The binder covers a patch of the Saccharomyces cerevisiae large ribosomal subunit protein eL6A where strands, loops and a short stretch of helix meet. This surface mixes aliphatic and aromatic side chains with serines, threonines and an arginine.

The target sequence is: SAQKAPKWYPSEDVAALKKTRKAARPQKLRASLVPGTVLILLAGRFRGKRVVYLKHLEDNTLLISGPFKVNGVPLRRVNARYVIATSTKVSVEGVNVEKFNVEYFAKEKLTKKEKKEANLFPEQQNKEIKAERVEDQKVVDKALIAEIKKTPLLKQYLSASFSLKNGDKPHMLKF

The starting design, a 64-residue minibinder with three helices, is: DRRAERRLRRLAREAYRRGASERTVREIVRILRRALEADPDTSDSALQRFFDMLMEDYLELEQQ

Structure prediction before any mutation:
Amino acid sequence: SAQKAPKWYPSEDVAALKKTRKAARPQKLRASLVPGTVLILLAGRFRGKRVVYLKHLEDNTLLISGPFKVNGVPLRRVNARYVIATSTKVSVEGVNVEKFNVEYFAKEKLTKKEKKEANLFPEQQNKEIKAERVEDQKVVDKALIAEIKKTPLLKQYLSASFSLKNGDKPHMLKF
Amino acid sequence: DRRAERRLRRLAREAYRRGASERTVREIVRILRRALEADPDTSDSALQRFFDMLMEDYLELEQQ
Repeated sequence: SAQKAPKWYPSEDVAALKKTRKAARPQKLRASLVPGTVLILLAGRFRGKRVVYLKHLEDNTLLISGPFKVNGVPLRRVNARYVIATSTKVSVEGVNVEKFNVEYFAKEKLTKKEKKEANLFPEQQNKEIKAERVEDQKVVDKALIAEIKKTPLLKQYLSASFSLKNGDKPHMLKF
Repeated sequence: DRRAERRLRRLAREAYRRGASERTVREIVRILRRALEADPDTSDSALQRFFDMLMEDYLELEQQ
């Protein structure tokens, strides 16, 4: 006759189930992510803003910009889990983004650390990095805005953001 | 402006027909009103396209 199986269920099964559920969902967002896709940011300082997706970086973040001149979002990295892809796309064929890799953003971090450690010329280094970032942003902005201008009201669309002031319960999944 | 308000009311009714919540309709109308304030000569076809883009975004967000 069959013996009783040991009891306490399946904490092992529950753990495996948790891992499986976590792994199963990121693919959907990635399948919709083509360079030029307009994304809506769900978290962070720029929550509610629309941005143009530029490329996927080696640290699995997404390089995006508003562009800055349109809605104040500069070139930055965002976590793919906190974006929603829209069906709206902007051509990015003429936008050179090779410079903006993980190392580009690590350089910014290092400069801040050197300043904290009483670097001999901290203000000069900060000034040079800031100037480079400003110029890089202007180049990307110019290229993106040239494409954005081709479509009526696309600039206004990118400038519109979700208002979450009242009852701001971000990601309660009920807007 | 009465013209702008008629256009917005029509689009608000359309948003409700397409299943948007009241909160979503208010957000869309707010955005469209600002666009009309910036350019009152916006064509009906351009305004409709803008509305459609916003509706798609908001309905997708309501689905989680």

Helix 3 supplies most of the initial interface. Its Phe50, Met53 and Leu54 gather around target Tyr157, its Tyr58 and Leu61 meet target Phe162, and its Asp57 pairs with target Arg50. Each round edits the best binder so far, called the incumbent. All structures are models, and whether an edit strengthens, weakens or maintains binding is decided by computation rather than measurement.

## Round 1: Ala46 to Phe

Changing Ala46 to Phe in helix 3 is predicted to be strongly deleterious. The alanine lightly touches target Pro152 and Leu153, whereas the variant cannot be placed on the target with confidence. There may be too little room here for an aromatic ring.

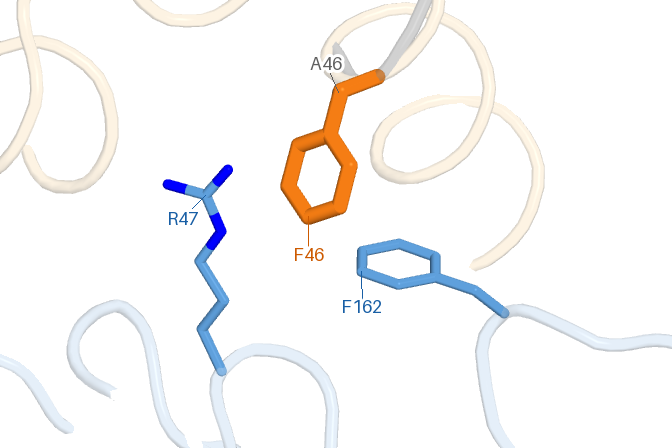
Ala46 to Phe is overlaid near target Arg47 and Phe162, with the old side chain gray, the new one orange and target residues blue. In every panel, a dashed line is a polar contact in that particular model; the discussion ignores those that don't recur across predictions.

## Round 2: Glu56 to Leu

Glu56 to Leu, also in helix 3, is predicted to be deleterious. The glutamate hydrogen-bonds to target Ser87, which the nonpolar leucine only brushes. The binder shifts and gains contacts elsewhere, including one between its Tyr16 and target Tyr9, but these apparently do not make up for the lost bond.

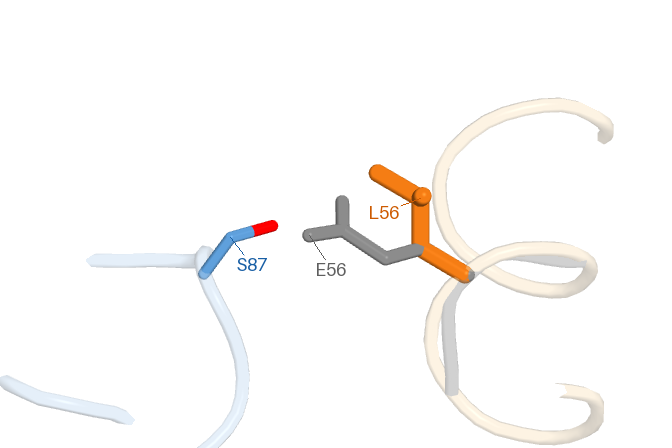
Glu56 to Leu is shown beside target Ser87.

## Round 3: Ala46 to Leu

For Ala46 to Leu, the prediction is strongly deleterious. The light contact with target Pro152 and Leu153 again gives way to a complex with no reliable pose. A flexible aliphatic chain fails as the ring does, which suggests that the difficulty is bulk.

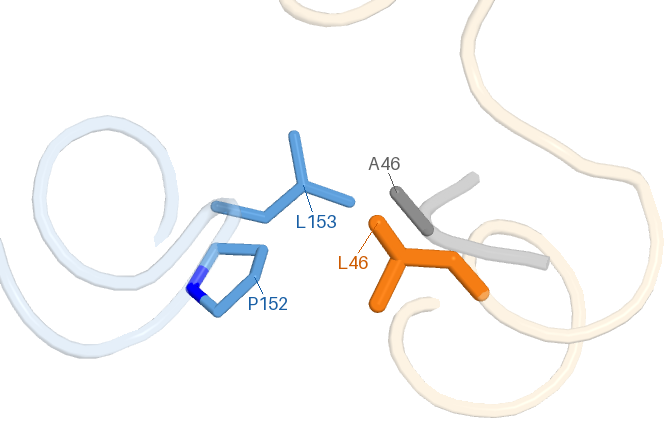
Ala46 to Leu appears with target Pro152 and Leu153.

## Round 4: Glu22 to Asp and Arg23 to His

Together, Glu22 to Asp and Arg23 to His in helix 2 are predicted to be deleterious. Glu22 has no stable partner, while Asp22 forms a salt bridge with target Lys7. Arg23 grazes target Phe175, while His23 hydrogen-bonds to the backbone of target Ser163 and rests against target Lys165. These contacts, made in a shifted pose, look favorable and do not explain the result.

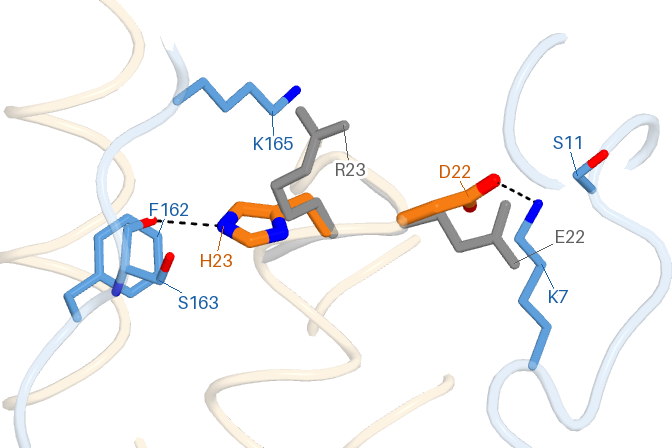
Glu22 to Asp and Arg23 to His are drawn with target Lys7, Ser163 and Lys165.

## Round 5: Arg49 to Thr and Glu60 to Gln

Arg49 to Thr and Glu60 to Gln, which remove opposite charges from helix 3, are predicted to be slightly beneficial. Thr49 gives up the arginine's faint contact with target Pro152. Where Glu60 lies against target Ile84, Gln60 skims target Gln27, Ile84 and Ala85.

The binder also moves, bringing its Asp57 against target Phe162 and its Leu61 against target Leu164. This seating may account for the small gain, although neither edit can be credited alone. Both pass into the new incumbent.

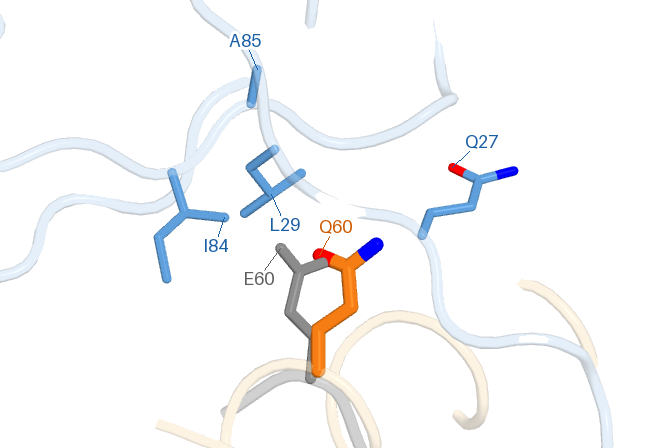
Glu60 to Gln is shown among target Gln27, Leu29, Ile84 and Ala85.

## Round 6: Arg26 to Ser and Asp57 to Val

Combining Arg26 to Ser in helix 2 with Asp57 to Val in helix 3 is predicted to be strongly deleterious. In the incumbent, Arg26 lies against target Trp8. Asp57 contacts target Ile40, Thr86, Tyr157 and Phe162, forms a salt bridge with target Arg50, and hydrogen-bonds to that same tyrosine. The variant has no dependable pose. Valine can make neither polar interaction, a plausible cause, though the edit at position 26 may contribute.

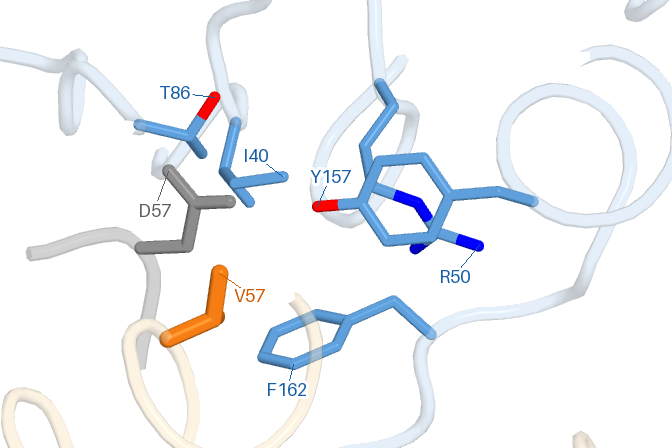
Asp57 to Val is surrounded by target Ile40, Arg50, Thr86, Tyr157 and Phe162.

## Round 7: Arg13 to Met and Gly19 to Asp

Arg13 to Met in helix 1 and Gly19 to Asp in the following loop are predicted to be deleterious. Position 13 trades a glancing contact with target Val14 for packing against target Ala5, and the previously unengaged position 19 gains a salt bridge with target Lys18. As the binder shifts, however, the contacts gained in round 5 with target Phe162 and Leu164 disappear. Engaging the target's N-terminal segment seems to come at the expense of helix 3.

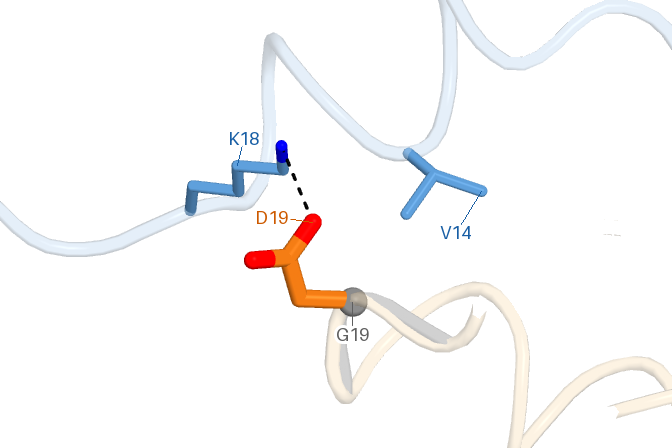
Gly19 to Asp appears beside target Val14 and Lys18.

## Round 8: Gly19 to Trp and Thr42 to Met

Two loop edits, Gly19 to Trp and Thr42 to Met, are predicted to be strongly deleterious. Unlike the glycine, Trp19 reaches target Leu17 and Lys22, while Met42 loses the threonine's slight contact with target Leu153. In the shifted pose, binder Phe50, Leu54 and Leu61 lose their packing against target Leu153, Tyr157 and Phe162, respectively. The new peripheral contacts probably cannot replace this central hydrophobic packing.

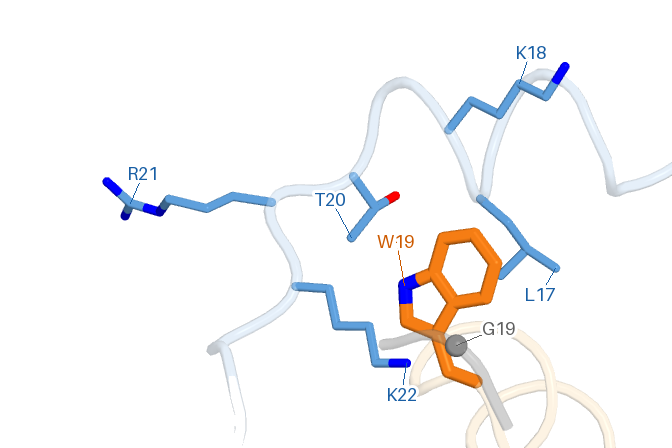
Gly19 to Trp is drawn with the target stretch that includes Leu17, Lys18 and Lys22.

## Round 9: Arg23 to His and Leu61 to Ala

Pairing Arg23 to His in helix 2 with Leu61 to Ala in helix 3 is predicted to be strongly beneficial. Arg23 rests on target Leu173 and Phe175 in the incumbent. His23 instead hydrogen-bonds to both the backbone and the side chain of target Ser163 and lies against target Leu164 and Lys165. Its compact ring, able to donate and accept hydrogen bonds, suits this loop.

Ala61 loses the leucine's contact with target Ile40 but keeps target Phe162 and Leu164. As the pose adjusts, binder Tyr58 gains a hydrogen bond to the backbone of target Ser163, and binder Glu56 loses its bond to target Ser87.

Because His23 also occurs in the deleterious pair of round 4, histidine does not guarantee a gain. The smaller residue at 61 may let the binder settle against the loop, but neither edit is tested alone. Both are carried forward.

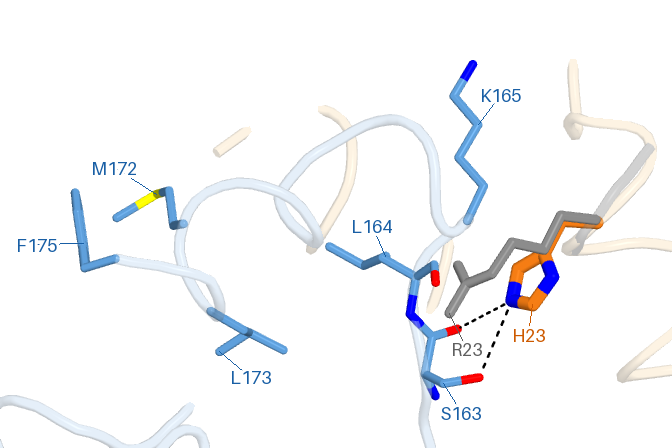
Arg23 to His is shown with target Ser163, Leu164, Lys165, Leu173 and Phe175.

## Round 10: Glu22 to Gln and Asp57 to Ser

The prediction for Glu22 to Gln with Asp57 to Ser is strongly deleterious. Position 22 has no lasting contact before or after. Ser57 loses the aspartate's whole network, including its bonds to target Arg50 and Tyr157, and meets only target Leu164 in a different pose. With round 6, this suggests that neither a nonpolar nor a small polar residue can replace the carboxylate, although both rounds include a second edit.

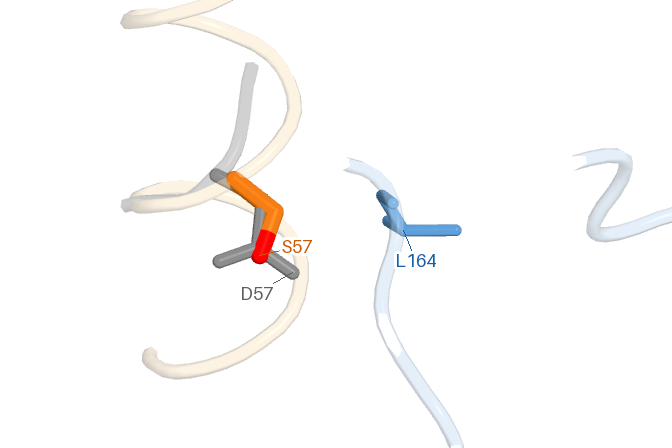
Asp57 to Ser appears next to target Leu164.

## Round 11: Arg9 to Val and Ala46 to Thr

Arg9 to Val in helix 1 and Ala46 to Thr in helix 3 are jointly predicted to be strongly deleterious. Arg9 has no consistent partner, Ala46 just reaches target Pro152 and Leu153, and the variant yields no trustworthy pose. Suspicion falls on threonine, which is larger than alanine and less suited to a helix, but this round alone cannot separate the edits.

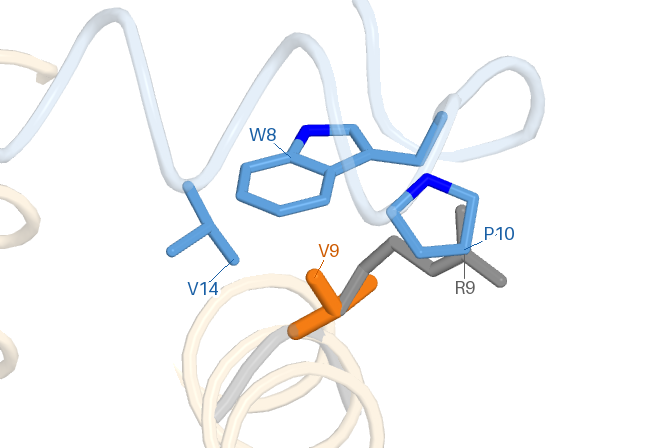
Arg9 to Val is drawn with target Trp8, Pro10 and Val14.

## Round 12: Gly19 to Tyr and Gln60 to Phe

Introducing Gly19 to Tyr in the loop and Gln60 to Phe in helix 3 is predicted to be strongly deleterious. Neither residue at 19 holds on to the target. Gln60 lightly touches target Pro26, Ala85 and Thr86, whereas Phe60 lies against target Lys165 in a different binding arrangement. The ring may fit poorly at the glutamine's site, or the binder loop may need the flexibility of glycine.

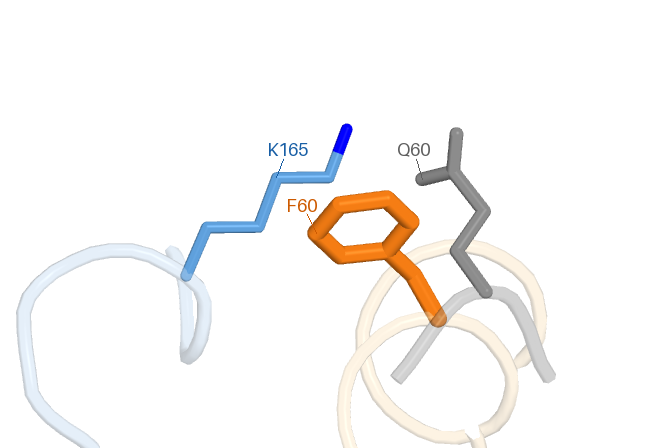
Gln60 to Phe is shown beside target Lys165.

## Round 13: Ser21 to Tyr and Gln63 to Glu

Ser21 to Tyr, just before helix 2, and Gln63 to Glu, at the end of helix 3, are predicted to be strongly deleterious. Ser21 only grazes target Lys165, while Tyr21 spreads over target Gly167 through Pro170 and Leu173 and hydrogen-bonds to the backbone of target Lys169. Glu63 loses the glutamine's marginal contact with target Arg25.

Meanwhile, binder His23 moves toward target Asp168, and both it and binder Tyr58 lose their bonds to the backbone of target Ser163. The tyrosine appears to win its contacts by displacing a better arrangement.

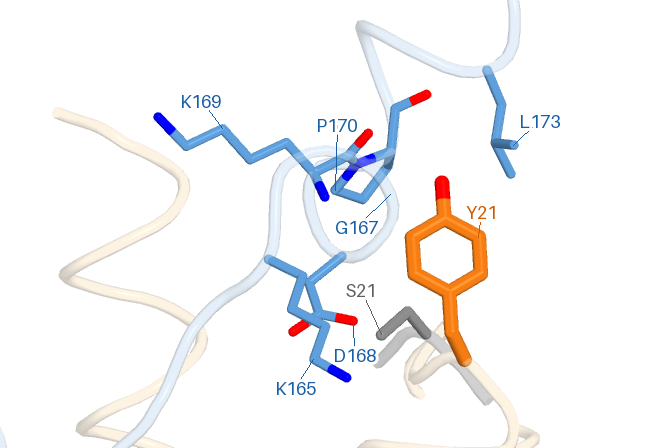
Ser21 to Tyr appears with target Lys165, Gly167 through Pro170, and Leu173.

## Round 14: Tyr16 to Arg

Tyr16 to Arg in helix 1 is predicted to be neutral, and the incumbent stays. Neither side chain makes a persistent target contact. The pose shifts, so that binder His23 and Arg26 hydrogen-bond to target Asn166 while binder Tyr58 loses its bond to target Ser163. These changes may roughly cancel.

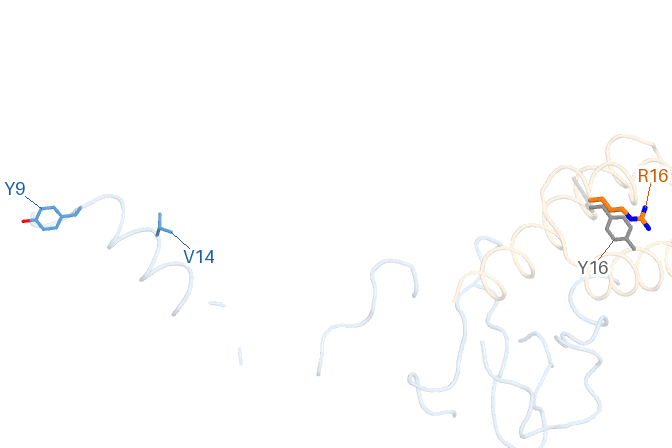
Tyr16 to Arg is drawn with target Tyr9 and Val14.

## Round 15: Arg9 to Val

On its own, Arg9 to Val is predicted to be neutral and is not retained. Position 9 remains without a stable partner. Binder His23 and Tyr58 lose their bonds to the backbone of target Ser163, but new bonds from His23 to target Asp168 and from binder Glu27 to target Ser163 may compensate. Losing those backbone bonds is thus unlikely to be the whole explanation for round 13. The result also points to Ala46 to Thr as the damaging edit in round 11.

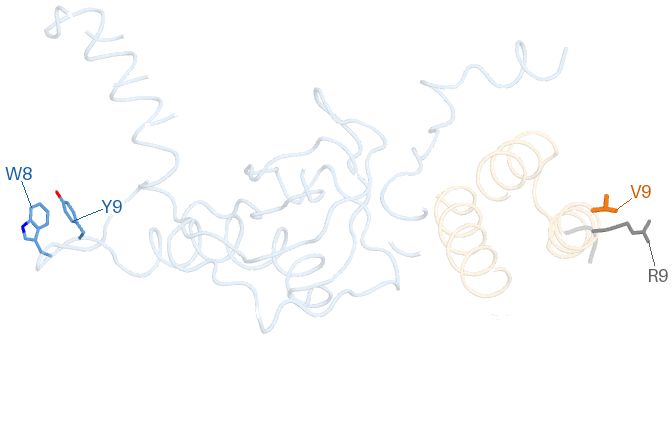
Arg9 to Val is shown near target Trp8 and Tyr9.

## Round 16: Glu56 to Ala

Glu56 to Ala in helix 3 is predicted to be beneficial, and the variant becomes the incumbent. By now the glutamate only brushes target Arg25 and Ser87, and alanine keeps the light touch on the serine in a shifted pose. No new contact explains the gain. Alanine may help by favoring the helix and removing a poorly paired charge. The leucine of round 2, by contrast, is bulkier and replaces a glutamate that still has its hydrogen bond.

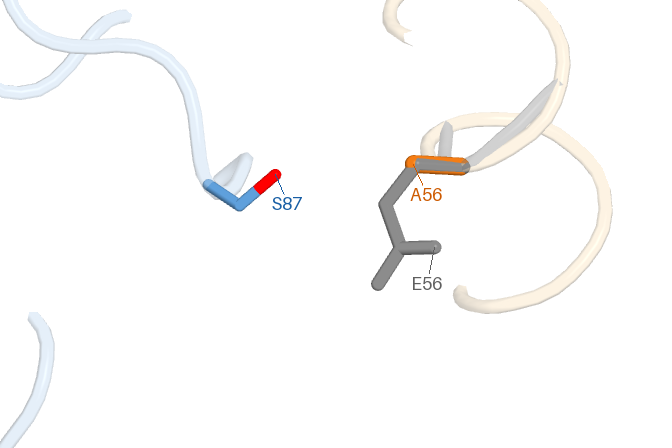
Glu56 to Ala appears beside target Ser87.

## Round 17: Gln63 to Asn and Gln64 to Trp

At the binder's C terminus, Gln63 to Asn and Gln64 to Trp are predicted to be deleterious. Position 63 stays unengaged. Gln64 skims target Ala24, whereas Trp64 lies against target Leu42, Ile84, Leu173 and Phe175 as the pose shifts. This hydrophobic setting should suit tryptophan, so the contacts leave the outcome unexplained.

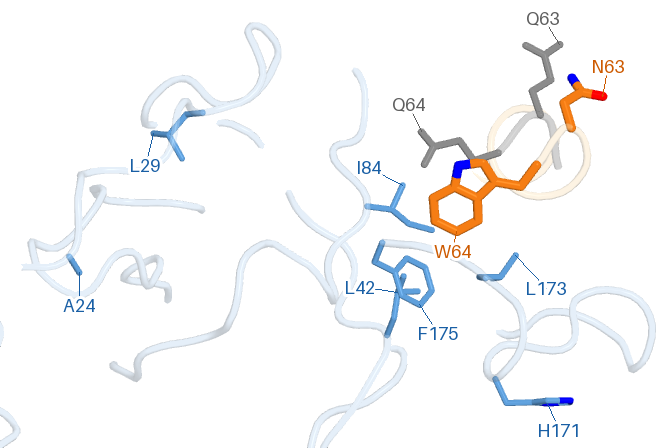
Gln63 to Asn and Gln64 to Trp are drawn with target Ala24, Leu42, Ile84, Leu173 and Phe175.

## The resulting design

The best design is the incumbent from round 16, which carries Arg23 to His, Arg49 to Thr, Glu56 to Ala, Glu60 to Gln and Leu61 to Ala. Together these edits are predicted to be strongly beneficial relative to the start, and the interface is modelled with confidence.

Its sequence is: DRRAERRLRRLAREAYRRGASEHTVREIVRILRRALEADPDTSDSALQTFFDMLMADYLQAEQQ

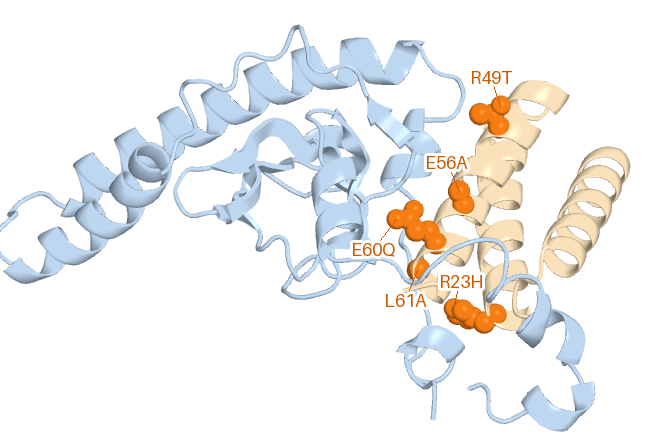
The whole complex shows the target in pale blue and the binder in pale orange, with side chains that differ from the start as orange spheres.

The predictions favor a binder that presents a hydrophobic face of helix 3 around an aspartate. Phe50, Met53 and Leu54 cover target Tyr157, while Tyr58 and the small Ala61 cover target Phe162 and Leu164. Between these groups, Asp57 bonds to target Arg50 and Tyr157. At the edge, the models favor alanine at 56 once its hydrogen bond is gone, and accommodate a neutral Gln60 that bonds to the backbone of target Ala85. Helix 2 adds Ile31 against target Ala160 and His23, favored in combination with Ala61, hydrogen-bonded to target Ser163.

The same predictions argue against enlarging binder Ala46 or replacing Asp57, and, less directly, against replacing Gly19 or adding large aromatic residues to the binder's loops and C terminus. They favor keeping helix 3 seated on its central patch over collecting extra contacts at the periphery.